The surface covered here is a stretch of beta strands, with a little adjoining loop, on a Mycobacterium hydrolase. It mixes aromatic and aliphatic side chains with charged ones, and the binder is a nanobody.

Target sequence: MLCFTGAPLTHDLCVHGNPVVELVHSSDNPYVDVFVRVSEVDAKGRSRNVSDGYRRLGDAPELVRVELDAIAHRFRADSRIRVLIAGSWFPRYARNLGTPEPILTGRQLKPATHAVHFGRSRLLLPVG

Starting nanobody: EVQLVESGGGLVQAGGSLRLSCVASGIISDSNFLAWYRQPPGNERDWVATIVGGRTFYADSVKGRFTVSRDNAKNTLYLQMNSLEPEDTATYYCWDSDNDIWGQGTLVTVSS

Predicted complex (target, then binder):
């Protein structure tokens, strides 16, 4: 299982539509079950579920895209975006409980998309 | 405030079985993202199993031997551990990702 919590947001982020996780993995397992949850963590450390997604693949490609449930949600300034990923093929990275992956920011793939990077993977949020 | 309390740990011979329980002080539902972790003596905490949205996921080392389940009426998460091996010796923790809360742990010792 992978747990990633981003840095505090510097401004409100208004998301409308389907978030997408693009997960890069190196697994020899031909079967993939992937569950993804995006959460908002407030300044007091309280977590609230924002959107979920699930995908099952027969032969997992190195890049797996999981579309999450459509939302209309405002992530508040000073809150953090959290990504939780569970799967049967899930490789063992750095321990998420005390060793979060670095945040890689700043790359817009499409107009009106906010990207949150975690390792070689990313969360894409449709802003607007 | 949600609290989690694990129980059911103890000493068991290799090949034996145990069922761990994790009782939540708040209501849990199928949407809760709940997990079991374990910390072997002198080692870091390792993921064991997850239950969320009616789905279960397992670490390769326990697949086929351990079963995670929940009883929402009792606000309880379970871990059924079968065919226990000495390498399963650890303190077992439950985790509620939605509240970012851990239990205090229950010790499982598997003797050869």

Residues are numbered sequentially along each chain, not by an antibody scheme. All structures and binding outcomes here are computed, and none has been measured. Each mutant is made from and compared with the template, the best design so far. The first template is the starting nanobody, which the prediction cannot place reliably on the target.

## Arg55Tyr

With Arg55Tyr in CDR2, engagement with the target is predicted to intensify. The nanobody now has a defined pose, with Tyr55 lying against the target's Phe35 and Tyr54. A ring probably suits these aromatic neighbors better than a flexible, charged arginine, though there are no reliable earlier contacts to compare. This mutant becomes the template.

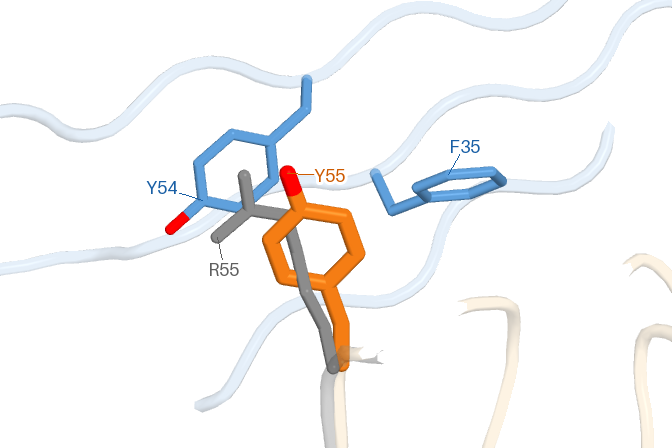
Arg55Tyr beside the target's Phe35 and Tyr54, with the old side chain in gray, the new one in orange and target residues in blue. The close-ups each come from a single predicted structure, whose polar contacts are dashed; the description keeps to bonds found in a majority of the models.

## Trp95His

Computed for Trp95His in CDR3: tighter binding. The tryptophan rests against the target's Met1, whereas the smaller histidine makes no lasting contact with the target. The contacts don't explain the gain, although removing bulk might let nearby residues settle better. His95 joins Tyr55 in the template.

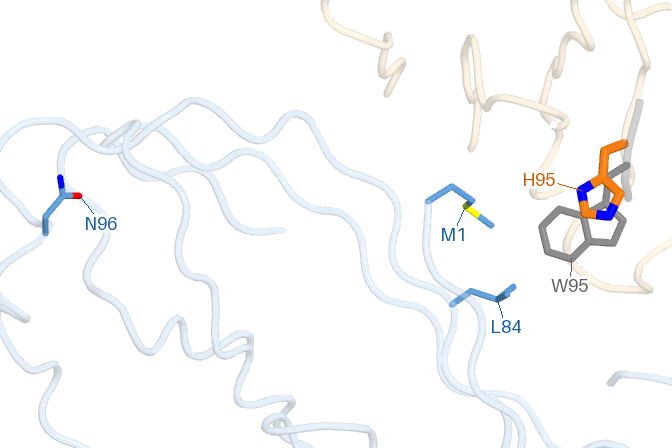
Trp95His with the target's Met1, Leu84 and Asn96.

## Phe33His

Judged against the template, the Phe33His mutant's predicted hold is far looser. Phe33, in CDR1, nestles among the target's Met1, Phe35, Arg37, Leu84 and Ala86, and with histidine the pose becomes uncertain. This largely hydrophobic site probably needs a nonpolar ring, since burying histidine's nitrogens without hydrogen-bond partners is costly. Phe33 stays.

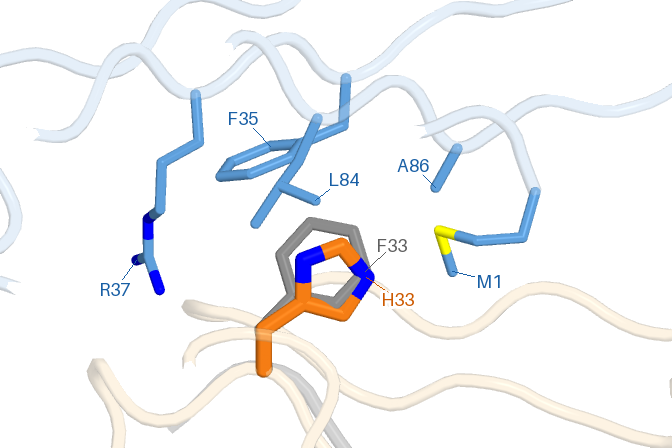
Phe33His amid the target's Met1, Phe35, Arg37, Leu84 and Ala86.

## Tyr55Glu

The Tyr55Glu mutant's modelled engagement fades sharply. The ring that lies against the target's Phe35 and Tyr54 gives way to a carboxylate, and no dependable pose remains. Position 55 has now lacked a pose with either sign of charge, which suggests that it needs nonpolar surface. The template keeps Tyr55.

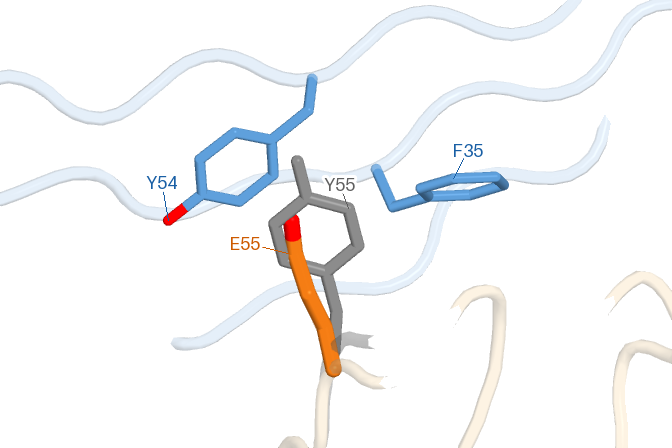
Tyr55Glu, laid onto the template's pose, beside the target's Phe35 and Tyr54.

## Tyr55Gly

For Tyr55Gly, the computation gives much weaker binding. Glycine has no side chain to offer the target's Phe35 and Tyr54, and the nanobody again cannot be placed reliably. Avoiding charge is apparently not enough: the packing itself seems to matter, and glycine may also loosen CDR2. The substitution is dropped.

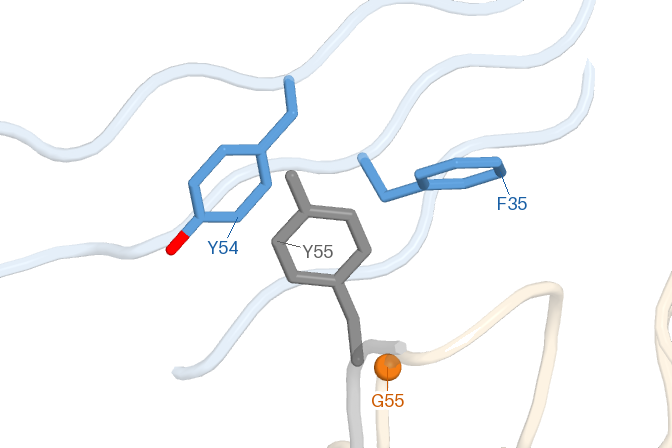
Tyr55Gly next to the target's Phe35 and Tyr54.

## Phe57Ile

Compared with the template, Phe57Ile in CDR2 has a looser predicted hold. Phe57 spreads across the target's Asp33, Val34, Phe35, Tyr54, Ala86 and Gly87. Isoleucine keeps most of these but loses Val34 and Ala86, while the binder's framework Trp47 trades the target's Met1 for Gly87. A branched side chain seems to cover this patch less fully than a flat ring, so Phe57 is retained.

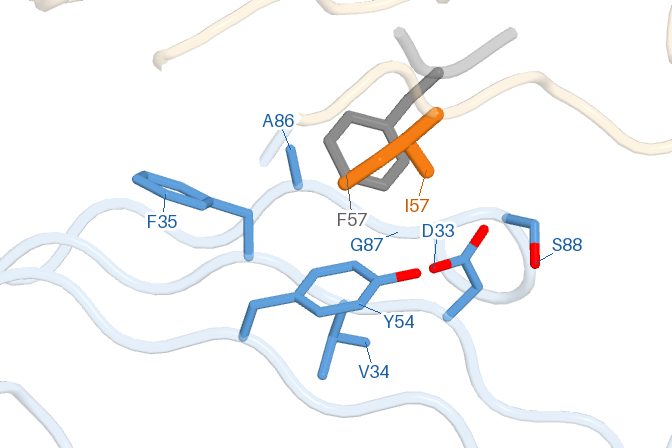
Phe57Ile with the target's Asp33, Val34, Phe35, Tyr54, Ala86, Gly87 and Ser88.

## Asp98Tyr

With Asp98Tyr in CDR3, engagement is expected to fall steeply. Asp98 forms a salt bridge with the target's Arg37 and hydrogen bonds involving backbone atoms with its Ser47 and Arg82. The tyrosine mutant has no trustworthy pose, plausibly because the neutral ring cannot replace the charge pair. The template is unchanged.

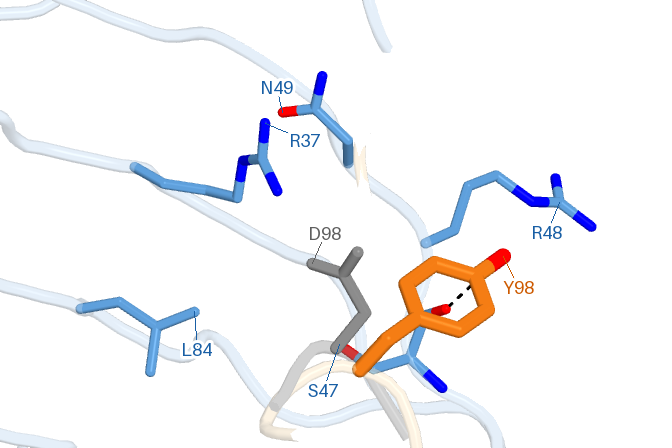
Asp98Tyr near the target's Arg37, Ser47, Arg48, Asn49 and Leu84.

## Ser97Phe

Computed for Ser97Phe in CDR3: weaker binding. Serine only grazes the target's Met1 and Leu84, and phenylalanine sits firmly against both. However, the neighboring binder residue, Asp98, loses its backbone hydrogen bond to the target's Arg82. The ring may nudge the loop out of position, costing more than the added packing returns. Ser97 stays.

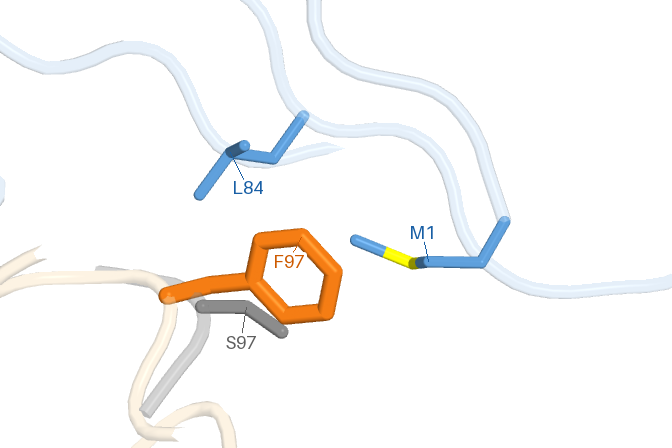
Ser97Phe beside the target's Met1 and Leu84.

## Thr50Val and Asp98Thr

Set against the template, the mutant with Thr50Val in CDR2 and Asp98Thr in CDR3 has a much looser modelled hold. Position 50 switches from the target's Ala86 to Met1. Thr98 keeps the backbone hydrogen bond to the target's Ser47 but loses the one to Arg82, along with the Arg37 salt bridge. The binder's Phe57 also slips off the target's Tyr54.

The missing charge is a plausible cause, but the effects of the two substitutions cannot be separated. Neither is kept.

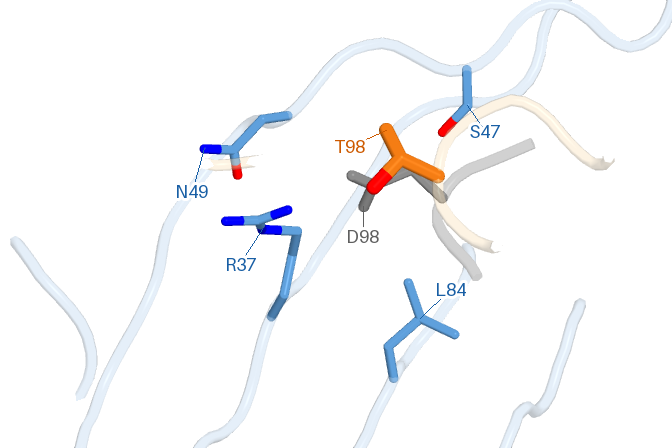
Asp98Thr with the target's Arg37, Ser47, Asn49 and Leu84.

## Phe57His and Tyr58His

With Phe57His and Tyr58His together in CDR2, predicted engagement drops markedly. In the template, Phe57 covers the broad patch around the target's Phe35, while Tyr58 just brushes its Ser88. The mutant has no well-defined pose. A polar ring at the more heavily engaged position 57 is the likelier culprit, though neither histidine is tested alone. Both are discarded.

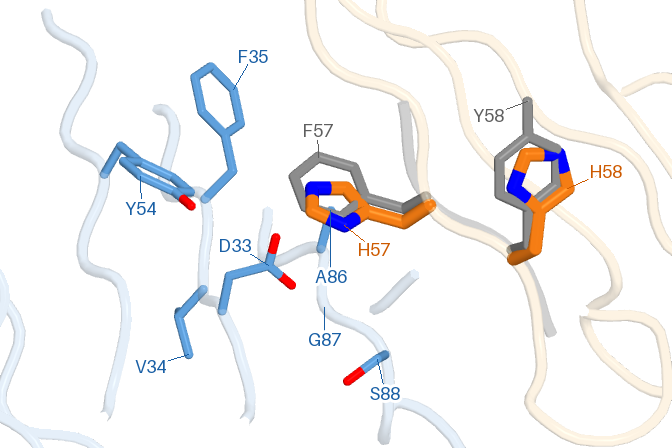
Phe57His and Tyr58His with the target's Asp33, Val34, Phe35, Tyr54, Ala86, Gly87 and Ser88.

## Val52Leu

The computed result for Val52Leu in CDR2 is far weaker binding. Val52 sits against the target's Phe35, and with leucine the pose is unresolved. Leucine is also hydrophobic, but it is longer and branches farther from the backbone, so the problem is probably one of fit. Val52 remains.

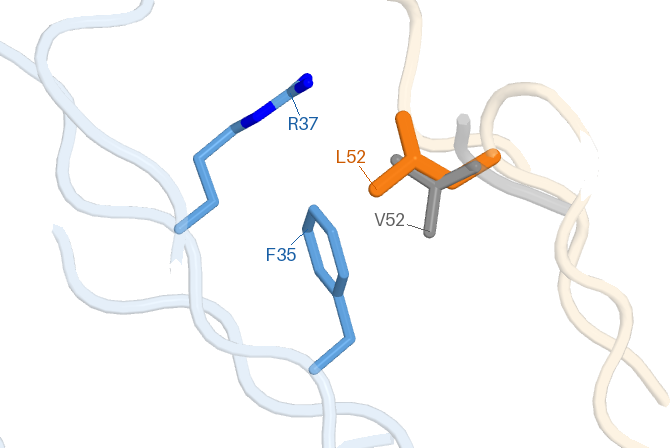
Val52Leu near the target's Phe35 and Arg37.

## Asp98Ile

Next to the template, the Asp98Ile mutant's expected hold is far looser. Isoleucine cannot reproduce the salt bridge to the target's Arg37, and no reliable pose emerges. Aromatic, small polar and aliphatic replacements have all fared badly here, the threonine in a double mutant. Their shared lack of negative charge is the simplest explanation, and Asp98 stays.

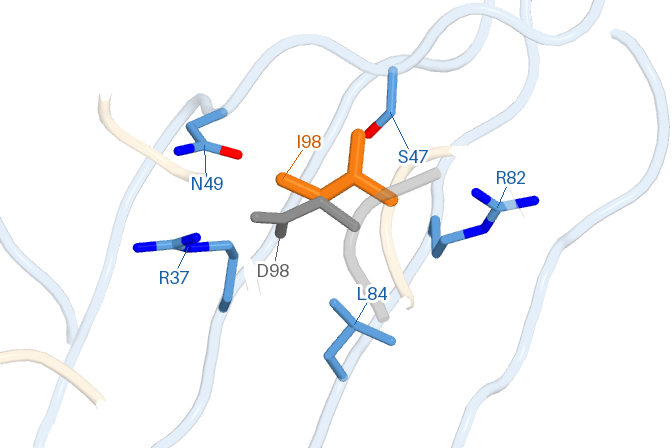
Asp98Ile, laid onto the template's pose, with the target's Arg37, Ser47, Asn49, Arg82 and Leu84.

## Tyr55Phe and Phe57Leu

Combining Tyr55Phe and Phe57Leu in CDR2 makes modelled engagement fade greatly. Phe55 still meets the target's Phe35 and Tyr54. Leu57 holds on to the target's Asp33, Val34, Phe35 and Tyr54 but loses Ala86 and Gly87, and the binder's Trp47 again shifts from Met1 to Gly87.

The resemblance to Phe57Ile points toward the missing ring at 57, but losing Tyr55's hydroxyl may also contribute. The template takes neither substitution.

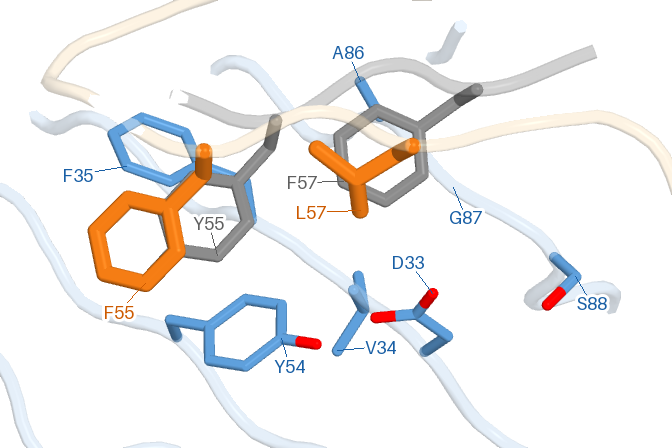
Tyr55Phe and Phe57Leu with the target's Asp33, Val34, Phe35, Tyr54, Ala86, Gly87 and Ser88.

## Gly53Lys and Asp100Gln

Computed for Gly53Lys in CDR2 with Asp100Gln in CDR3: tighter binding. Neither original residue touches the target consistently. Lys53 now lies along the target's Phe35 and forms a salt bridge with its Asp52, while Gln100 rests against its Cys3.

Lysine seems well suited to this spot, with a hydrocarbon stem for the ring and a charged tip for the acid. Both substitutions add contacts, though, so neither can take sole credit. Both enter the template.

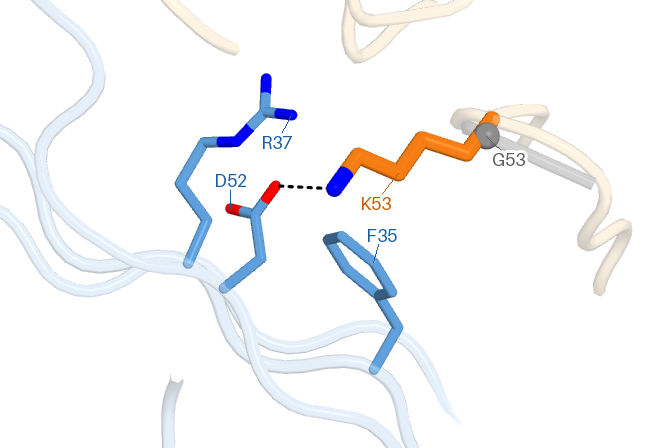
Gly53Lys with the target's Phe35, Arg37 and Asp52.

## Asn32His

Judged against the new template, Asn32His in CDR1 leaves the predicted hold about the same. Asparagine and histidine both make only glancing contact with the target's Arg37, which suggests that this position contributes little with either. The template keeps Asn32.

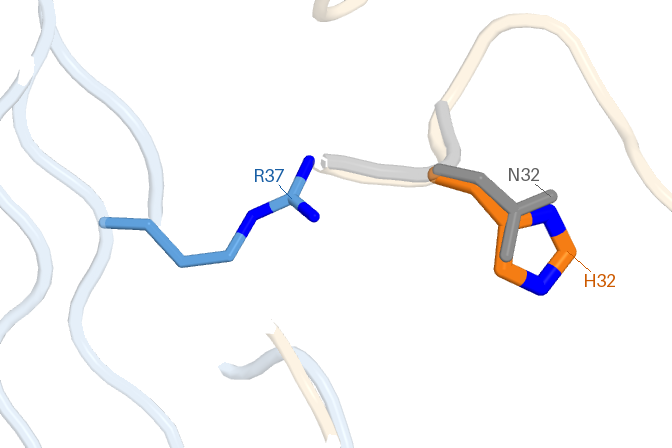
Asn32His beside the target's Arg37.

## Val52Glu

The Val52Glu mutant's engagement is predicted to fade severely. Valine's nonpolar contact with the target's Phe35 is exchanged for a longer, charged side chain, and the pose becomes unreliable. Burying a carboxylate would be costly, but the leucine result suggests that length or shape alone could be enough to disrupt the fit. The substitution is set aside.

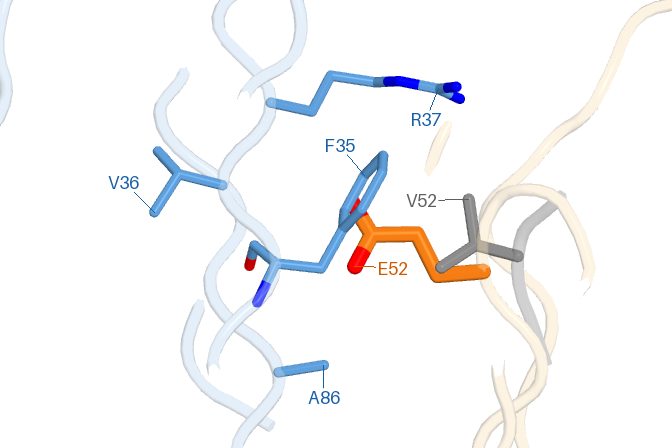
Val52Glu, laid onto the template's pose, with the target's Phe35, Val36, Arg37 and Ala86.

## Val52Tyr

For Val52Tyr, computed binding is much weaker. The prediction again finds no settled pose once the valine beside the target's Phe35 is replaced. Leucine, glutamate and tyrosine differ in chemistry, but all are larger than valine and lack its branch next to the backbone. The position probably needs that compact shape, so Val52 stays.

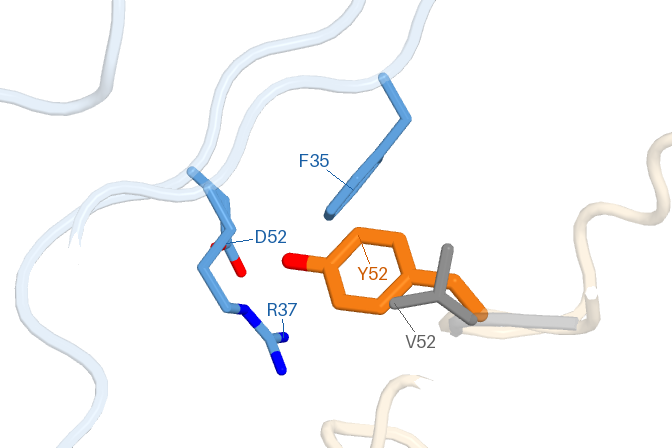
Val52Tyr, laid onto the template's pose, with the target's Phe35, Arg37 and Asp52.

## Tyr55Ile

Relative to the template, the Tyr55Ile mutant's modelled hold is looser. Isoleucine still touches the target's Phe35 and Tyr54, but other contacts suffer. The binder's Lys53 comes close to the like-charged target Arg37, its Asn99 loses a hydrogen bond to the backbone of the target's Ser47, and its Gln100 leaves the target's Cys3.

A hydrophobic side chain at 55 appears sufficient to keep a pose, while tyrosine may seat the whole nanobody better. Tyr55 is retained.

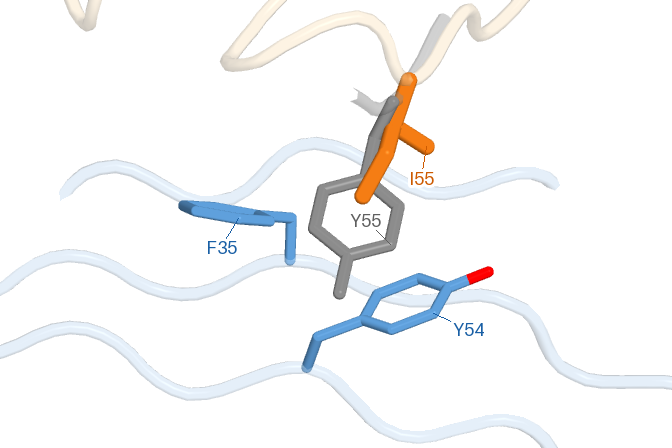
Tyr55Ile beside the target's Phe35 and Tyr54.

## The final design

The best design carries Arg55Tyr, Trp95His, Gly53Lys and Asp100Gln. It is predicted to bind far better than the starting nanobody, and its interface is modelled with confidence.

Final sequence: EVQLVESGGGLVQAGGSLRLSCVASGIISDSNFLAWYRQPPGNERDWVATIVKGYTFYADSVKGRFTVSRDNAKNTLYLQMNSLEPEDTATYYCHDSDNQIWGQGTLVTVSS

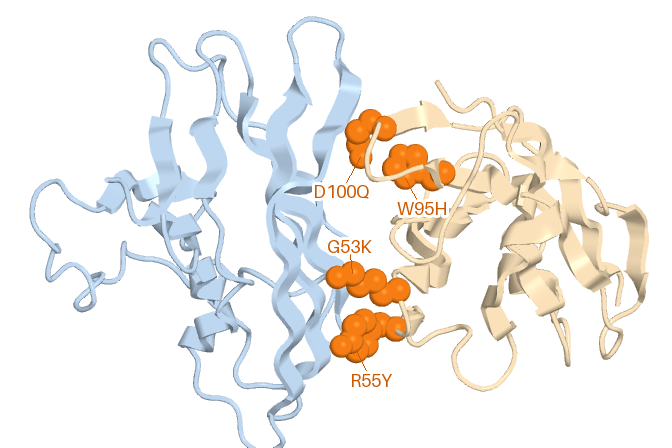
The whole final complex, with the target in pale blue, the binder in pale orange and the side chains that differ from the start as orange spheres.

## What this target wants

The predictions favor a binder that surrounds the target's Phe35 with closely fitted side chains. That means phenylalanine at binder position 33, reaching Met1 and Leu84 as well, and another at 57, spreading to Ala86 and Gly87. Tyrosine does best at 55, against the target's Phe35 and Tyr54, and a compact valine at 52.

Around this core, they favor matched charges. The binder's Asp98 pairs with the target's Arg37 and, along with Asn99, ties CDR3 to Ser47. Its Lys53, paired with the target's Asp52, and Gln100, against Cys3, are favored as a combination. Histidine does better than tryptophan at 95, for reasons the contacts leave open.

The predictions argue against histidine at 33, giving up the phenyl ring at 57, charge or glycine at 55, larger side chains at 52 and removing the acid at 98. They also disfavor a bulky ring at 97, where extra packing comes with the loss of a neighboring hydrogen bond.